# Side-chain swaps in a minibinder against an Exiguobacterium DUF2922 protein

Target, a DUF2922 domain-containing protein from Exiguobacterium (possibly a single domain of it): MTDTKLEISFLDAFHKVVRFRLNNVKQPVDTQKVEALADFMVANDPLAKNVMEWTEIKMIEGTQTVLSEK

Starting binder, a 77-residue minibinder: SLLENLKKIEKFIKILKKKGATRRANAMEAFVELAPGSLNEEEEEDEDAKETKRFAKGLLKILKKIIREQFGEDVNQ

Structure prediction before any mutation:
Amino acid sequence: MTDTKLEISFLDAFHKVVRFRLNNVKQPVDTQKVEALADFMVANDPLAKNVMEWTEIKMIEGTQTVLSEK
Amino acid sequence: SLLENLKKIEKFIKILKKKGATRRANAMEAFVELAPGSLNEEEEEDEDAKETKRFAKGLLKILKKIIREQFGEDVNQ
Repeated sequence: MTDTKLEISFLDAFHKVVRFRLNNVKQPVDTQKVEALADFMVANDPLAKNVMEWTEIKMIEGTQTVLSEK
Repeated sequence: SLLENLKKIEKFIKILKKKGATRRANAMEAFVELAPGSLNEEEEEDEDAKETKRFAKGLLKILKKIIREQFGEDVNQ
């Protein structure tokens, strides 16, 4: 079982990276719908962070390995 | 709460589909499908979970504006 985040990366009006992450995302992910969400965020800027374009959509996976138990 | 706001967003998805705004409906479906992983209240100090809650509120404000101004419907929070 992995703990997976979805990350959408944007550039703002100053060419700085803005990242938006969703926790514990279940797979499979509908990429076309996520692209539509990213487009919506550029058009409407719901977080008011002045995003101008999205550049990357990725899954970030974490793995936990038990080293010791009692 | 995030759960209450997700339910409200689902109502707006139905309206968007009725009005033929398919791309906006798909965008909101993506969020509703992905956001439930952030419902754990024990993670209130998690910055990503906090931002997800703020994002849902921002989405609702924008959706209300879109529906009211572009499609002529008045919807409750």

The target site has a hydrophobic core of Phe20 and Leu22 on strands, Leu37 and Phe40 on a helix, and Pro46 and Leu47 in a loop. Its polar residues include Lys5, Arg21, Asn23, Asn24, Lys33, Asp39 and Lys49. The binder meets it with helices 2 and 3 and the loop between them.

All structures and outcomes here come from computation, not from bench measurements. Each mutant is compared with the parent, the best design up to that point, and every swap is in the binder.

## 1. Ala27Lys + Ile62Pro

Summary line: Ala27Lys + Ile62Pro and predicted binding. Direction: sharply downward.

In the parent, Ala27 on helix 2 nestles against target Ala36, Leu37 and Phe40, while Ile62 on helix 3 meets target Phe40, Asn44 and Pro46. The mutant cannot be placed reliably. Lysine probably forces bulk and charge into a tight hydrophobic spot, and proline may disrupt helix 3. Either could suffice.

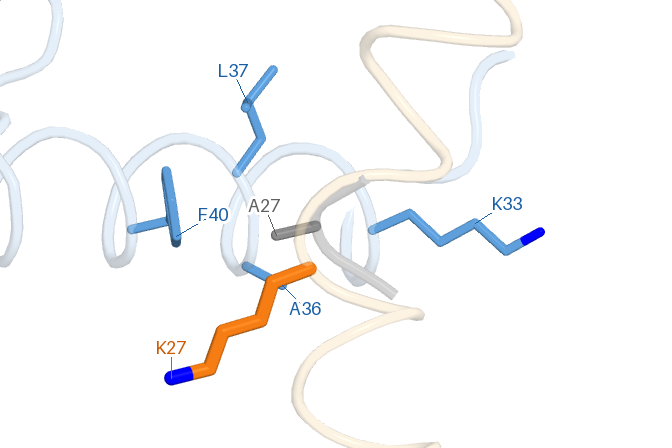
Ala27Lys beside target Lys33, Ala36, Leu37 and Phe40, with the old side chain gray, the new one orange and target residues blue. In every panel, a dashed line is a polar contact in that particular model; a bond that most other predictions lack is treated as absent in the text.

## 2. Asn26Ser + Phe31His

Tried Asn26Ser + Phe31His; binding drops steeply, per model.

On helix 2, Asn26 rests against target Lys33, and Phe31 against target Leu22 and Leu37. No dependable complex emerges for the mutant. A polar histidine facing those leucines is a plausible cause, though the serine is not tested alone.

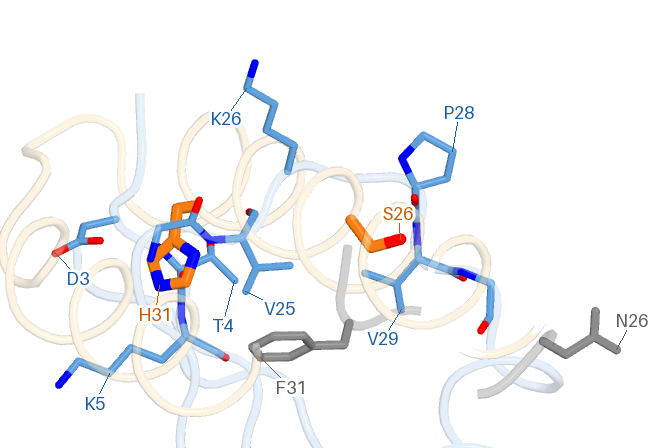
Asn26Ser + Phe31His laid onto the parent's pose, with target residues including Lys5, Asn24, Val25 and Lys26.

## 3. Glu29Gln + Gly37Asp

For Glu29Gln + Gly37Asp, predicted binding is much lower.

Glutamine gives up Glu29's salt bridge to target Lys33 and only grazes that residue. At the far end of helix 2, Gly37's backbone hydrogen bond to target Asn24 gives way to an aspartate salt bridge with target Lys26. Binder Ala30 also leaves target Val34 and Leu37, suggesting that the helix sits differently.

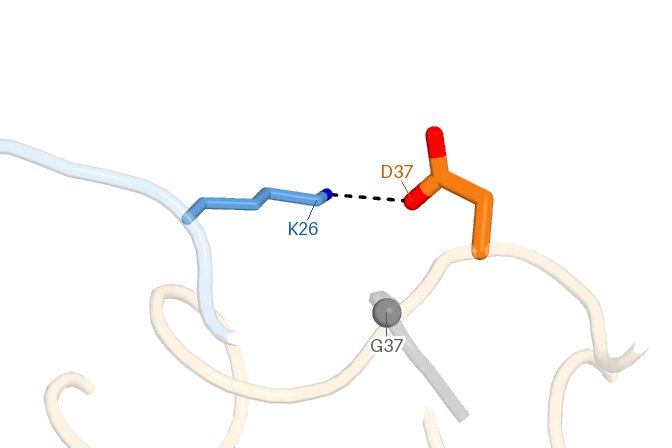
Gly37Asp near target Lys26, with the old binder laid onto the new pose.

## 4. Ser38Leu + Phe55Met

Our calculations indicate that Ser38Leu + Phe55Met strongly disfavors complex formation.

Ser38 only brushes target Asn23, whereas leucine reaches target Phe20 and Leu22. On helix 3, methionine keeps Phe55's contacts with target Phe20 and Leu47 and adds Val18, but loses Leu37, Met41 and Pro46. Other contacts shift too, with binder Met28 leaving target Phe40. The new leucine may be wedging the binder into a poorer fit.

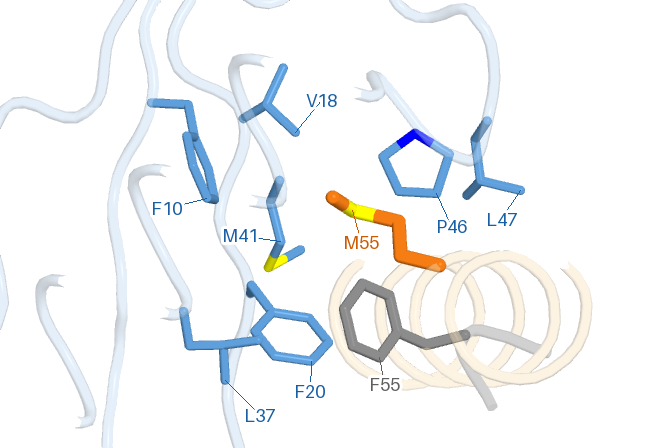
Phe55Met among target Val18, Phe20, Leu37, Met41, Pro46 and Leu47.

## 5. Arg24Lys + Arg54Met

Summary line: Arg24Lys + Arg54Met and predicted binding. Direction: essentially none.

Lysine on helix 2 lies against target Phe40 as Arg24 does. On helix 3, methionine removes a positive charge near target Lys49 but loses most of Arg54's contact with target Leu47. These effects may cancel, or both may be small. The parent stays.

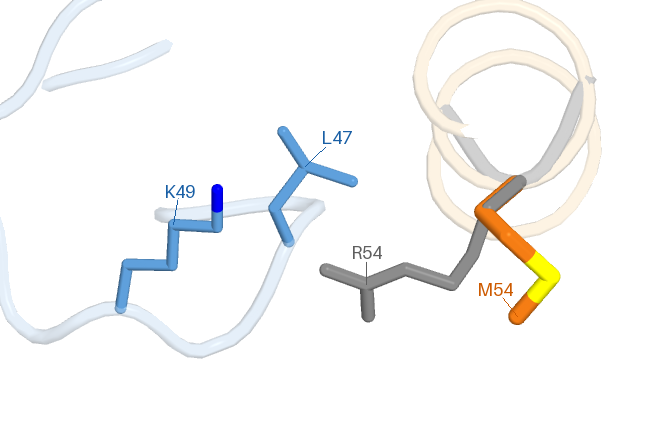
Arg54Met beside target Leu47 and Lys49.

## 6. Gly37Leu + Glu51Val

Tried Gly37Leu + Glu51Val; binding drops, per model.

The leucine finds no lasting partner, and Gly37's backbone hydrogen bond to target Asn24 disappears. Valine on helix 3 retains Glu51's contacts with target Phe20 and Leu47 but cannot form its salt bridge to Lys49. Both mutants replacing Gly37 fare worse, hinting that this close backbone approach suits glycine.

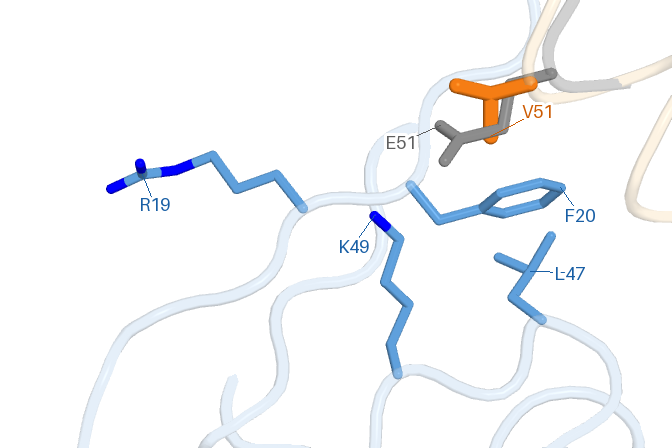
Glu51Val with target Arg19, Phe20, Leu47 and Lys49.

## 7. Leu34Phe + Glu51Asp

For Leu34Phe + Glu51Asp, modelled binding is far lower.

Leu34 on helix 2 touches target Leu22 and Val25, and phenylalanine extends that reach to target Leu6, Val29 and Val34. The shorter aspartate keeps target Phe20 but loses Leu47 and the Lys49 salt bridge. The ring may crowd its pocket, or the aspartate may leave a charge poorly paired beside hydrophobic residues.

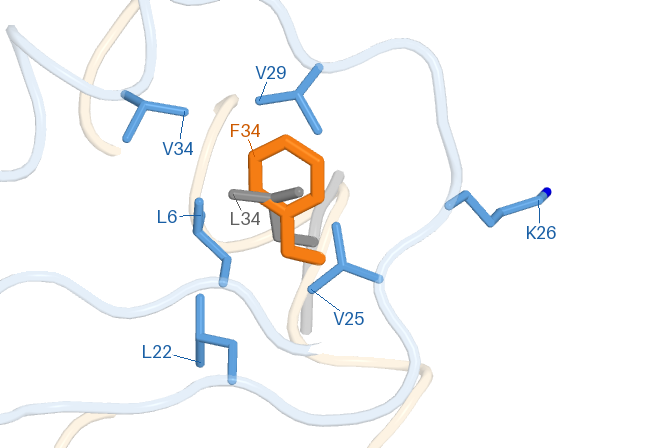
Leu34Phe among target Leu6, Leu22, Val25, Lys26, Val29 and Val34.

## 8. Met28Trp + Asp46Ser

Our calculations indicate that Met28Trp + Asp46Ser heavily disfavors complex formation.

Tryptophan on helix 2 meets only target Phe40, as Met28 does. In the binder's loop, serine drops Asp46's hydrogen bond to target Asn23. Binder Leu59 also leaves target Pro46, and helix 2 loosens around target Lys33 and Val34. Extra bulk and a lost loop anchor could both contribute.

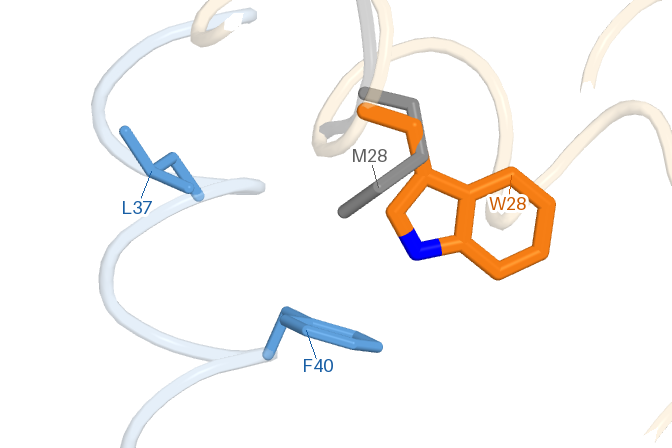
Met28Trp next to target Leu37 and Phe40.

## 9. Phe55His + Leu59Arg

Summary line: Phe55His + Leu59Arg and predicted binding. Direction: steeply downward.

These helix 3 positions together cover target Phe20, Leu37, Phe40, Met41, Pro46 and Leu47. The mutant's placement is too uncertain to read contacts from. Burying a polar ring and a positive charge on this hydrophobic patch is probably costly.

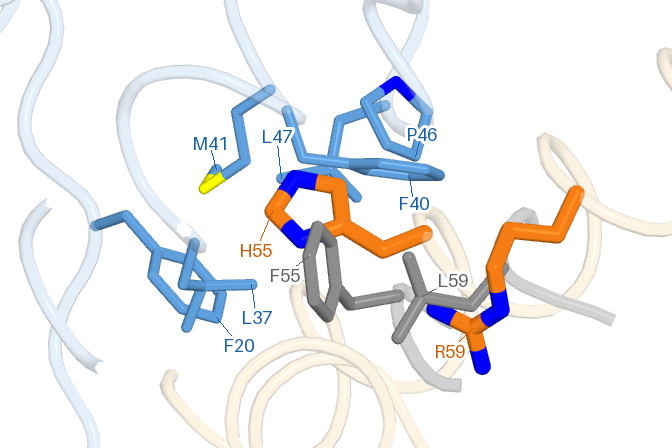
Phe55His + Leu59Arg laid onto the parent's pose, with target Phe20, Leu37, Phe40, Met41, Pro46 and Leu47.

## 10. Asn26Glu + Leu34Val

Tried Asn26Glu + Leu34Val; binding falls, per model.

Glutamate preserves Asn26's contact with target Lys33. The valine still touches target Val25 but no longer reaches Leu22. Binder Phe31 also loses target Leu37, and binder Gly37 its hydrogen bond to target Asn24. The shorter side chain at position 34 may leave this end of helix 2 poorly seated.

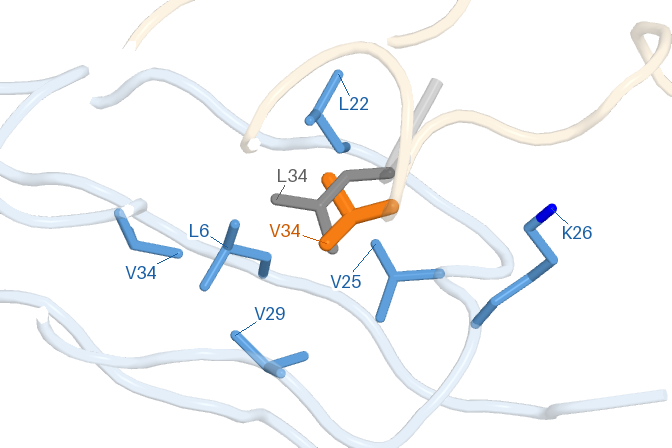
Leu34Val with target Leu6, Leu22, Val25, Lys26, Val29 and Val34.

## 11. Glu33Pro + Leu34Asn

For Glu33Pro + Leu34Asn, expected binding is much lower.

The swaps remove Glu33's salt bridge to target Lys33 and the hydrophobic side chain facing target Leu22 and Val25. The model settles on no trustworthy arrangement. Proline likely distorts helix 2, and asparagine is a poor chemical match for that pocket.

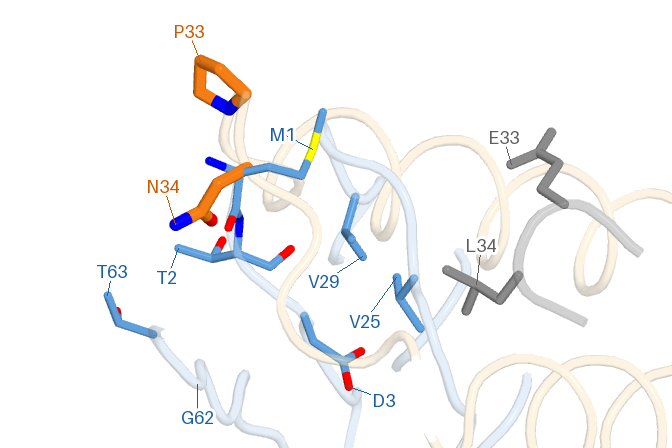
Leu34Asn + Glu33Pro laid onto the parent's pose, with target residues including Asp3, Val25 and Val29.

## 12. Asn26Glu + Phe55Ala

Our calculations indicate that Asn26Glu + Phe55Ala favors complex formation. This mutant becomes the parent.

Glu26 lies against target Lys33, where a negative charge may help, although no salt bridge appears. Alanine keeps target Phe20 and Leu47 but gives up Leu37, Met41 and Pro46. Binder Ala30 also loses target Val34, and binder Phe31 loses target Leu22.

The contacts alone do not explain the gain. A small nonpolar residue might let helix 3 settle more comfortably, but neither swap is isolated. Since Asn26Glu also occurs in mutant 10, the comparison casts suspicion on Leu34Val there.

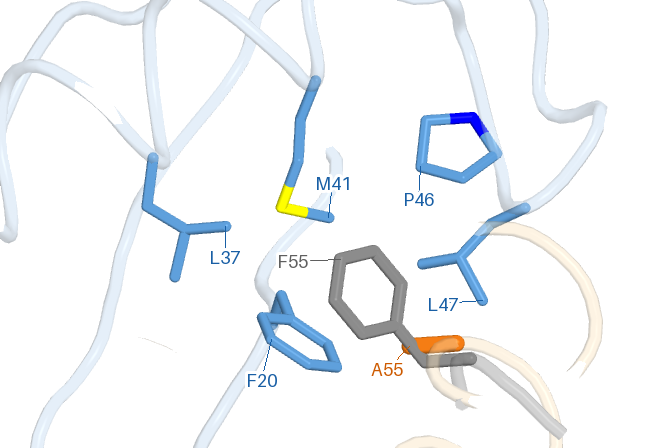
Phe55Ala among target Phe20, Leu37, Met41, Pro46 and Leu47.

## 13. Arg23Ala + Phe31Ala

Summary line: Arg23Ala + Phe31Ala and predicted binding. Direction: strongly downward.

In the new parent, Arg23 touches target Ala36 and forms a salt bridge with Asp39, while Phe31 leans on target Leu37. With both trimmed, no reliable docking is found. Helix 2 probably loses a charged anchor and hydrophobic support together.

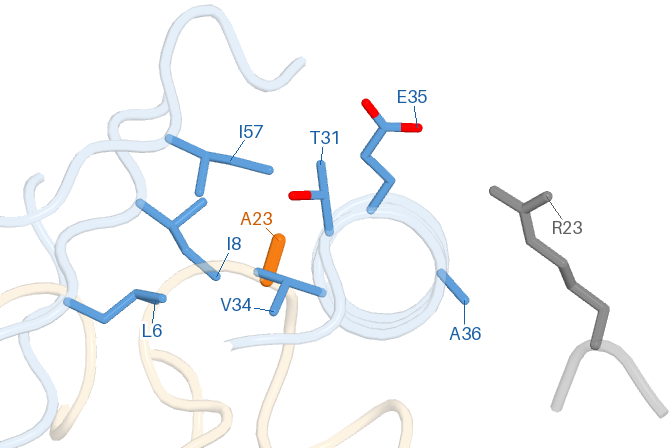
Arg23Ala laid onto the parent's pose, with target residues including Thr31, Val34, Glu35 and Ala36.

## 14. Glu33Gln + Gly58Asp

Tried Glu33Gln + Gly58Asp; binding declines, per model.

Glutamine trades the salt bridge to target Lys33 for hydrogen bonds to the backbone of target Lys26 and Pro28. On helix 3, Gly58 skims target Pro46, and aspartate puts a charge at the edge of Pro46 and Leu47. Binder Leu59 gains target Phe20 and Met41, but helix 2 loses contacts with target Phe40 and Leu37, which may outweigh the gains.

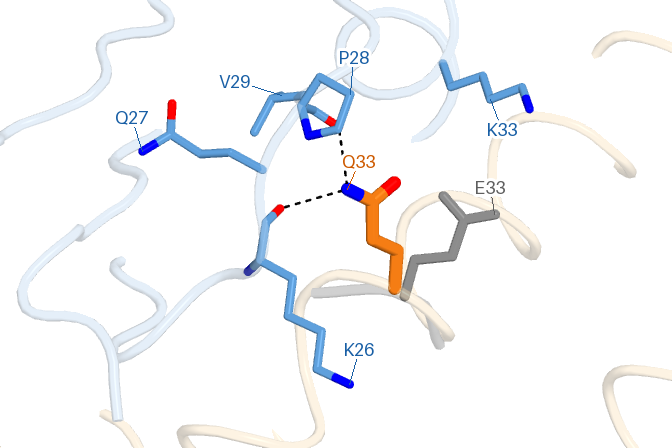
Glu33Gln with target Lys26, Gln27, Pro28, Val29 and Lys33.

## 15. Ala30His + Ala49Ile

For Ala30His + Ala49Ile, computed binding is far lower.

Ala30 fits against target Lys33 and Leu37, whereas histidine touches Lys33 and target Val34. On helix 3, isoleucine only grazes target Asn23, like Ala49. New hydrogen bonds form elsewhere, but binder Arg23 loses its salt bridge to target Asp39, and both it and Ala27 leave target Ala36. The histidine plausibly levers helix 2 away.

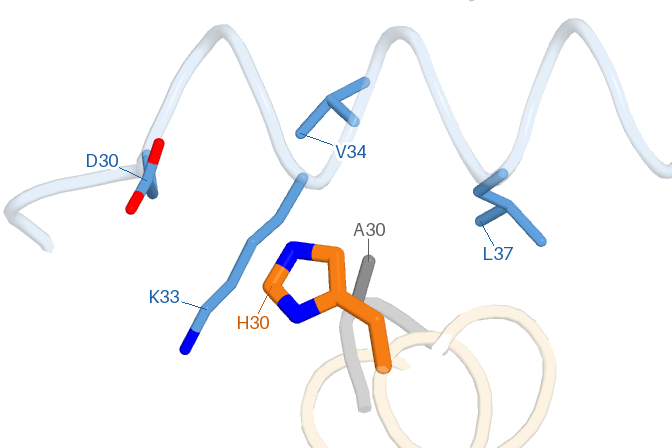
Ala30His beside target Asp30, Lys33, Val34 and Leu37.

## 16. Pro36Glu + Glu44Ser

Our calculations indicate that Pro36Glu + Glu44Ser favors complex formation. Both swaps are carried forward in a new parent.

Neither position 36 on helix 2 nor position 44 in the loop holds a persistent target contact, before or after. Binder Glu41 gains a hydrogen bond to target Asn23, while binder Thr52 leaves target Leu22 and binder Glu29 lies less closely on target Lys33. The benefit is probably indirect: removing proline may relax the helix, or serine may help position the loop.

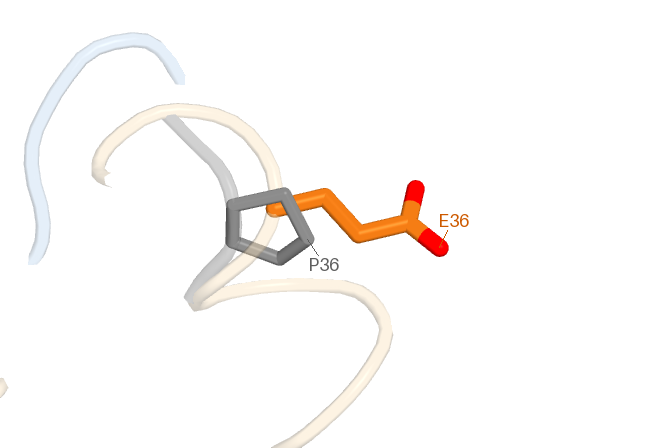
Pro36Glu, with no target residue close enough to be drawn.

## 17. Arg24Asp + Glu51Gln

Summary line: Arg24Asp + Glu51Gln and predicted binding. Direction: none to speak of.

Aspartate still touches target Phe40 despite the reversed charge. Glutamine keeps target Phe20 and Leu47 without the Lys49 salt bridge, and neighbouring contacts shift a little. That bridge thus looks dispensable, so losing it is unlikely to explain mutants 6 and 7 by itself. The parent stays.

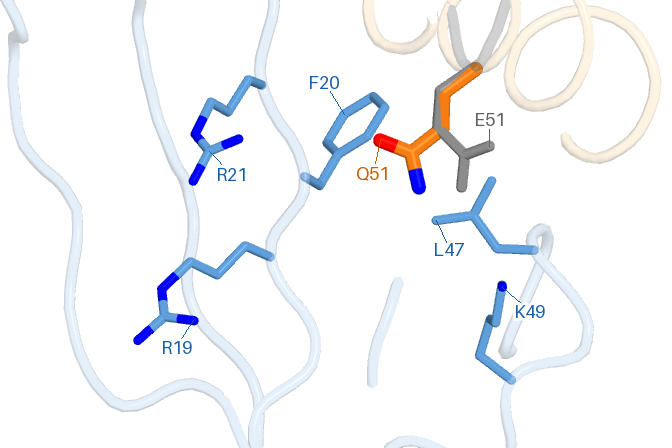
Glu51Gln with target Arg19, Phe20, Arg21, Leu47 and Lys49.

## 18. Ala27Tyr + Ala30Leu

Tried Ala27Tyr + Ala30Leu; binding drops sharply, per model.

These alanines hold helix 2 close to target Lys33, Ala36, Leu37 and Phe40. The mutant yields no credible bound structure. Together with mutants 1 and 15, this suggests too little room for large side chains, even hydrophobic ones.

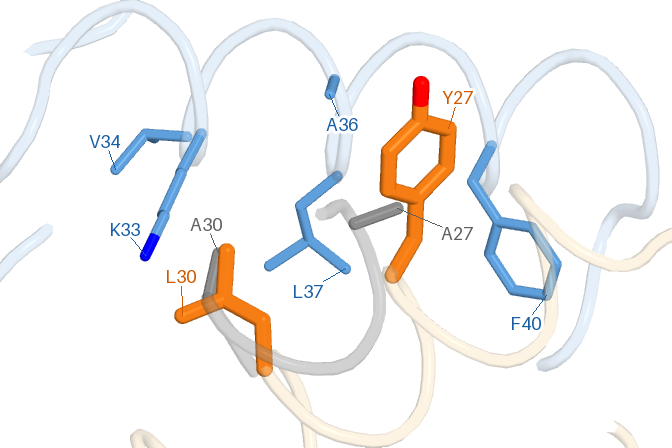
Ala27Tyr + Ala30Leu against target Lys33, Val34, Ala36, Leu37 and Phe40.

## The resulting design

The best design is mutant 16, which differs from the start by Asn26Glu + Pro36Glu + Glu44Ser + Phe55Ala. It is predicted to bind better than the starting binder, and its interface is modelled with confidence.

Final sequence: SLLENLKKIEKFIKILKKKGATRRAEAMEAFVELAEGSLNEEESEDEDAKETKRAAKGLLKILKKIIREQFGEDVNQ

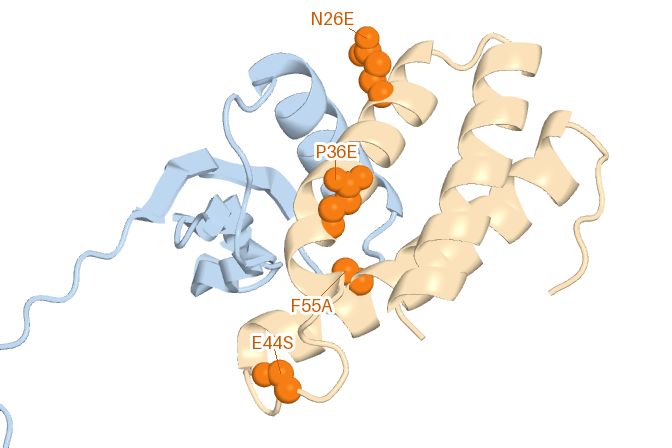
The final complex, with the target pale blue, the binder pale orange and side chains that differ from the start as orange spheres.

## What this target wants

Swaps come in pairs throughout, so single-position preferences are inferences. The predictions favor small residues where helix 2 lies closest: binder Ala27 and Ala30 against the target helix, and binder Gly37 beside target Asn24. Around these they favor hydrophobic side chains, with binder Phe31 on target Leu37, binder Leu34 by target Leu22 and Val25, and binder Met28, Leu59, Ile62 and Ile66 around target Phe40. Alanine suffices at binder position 55.

At the rim, the favored design pairs binder Arg23 with target Asp39, binder Glu29 and Glu33 with target Lys33, and binder Asp48 with target Lys5 and Arg21. Binder Glu26 adjoins target Lys33, and loop residues Glu41 and Asp46 hydrogen-bond to target Asn23. Binder positions 24 and 54 appear tolerant, and 51 accepts glutamine.

The predictions argue against enlarging binder positions 27, 30 and 37, resizing Leu34, putting polar or charged groups on the hydrophobic core, and adding prolines to the contacting helices. They do not reward extra contacts as such, and residues that sit away from the target can still matter.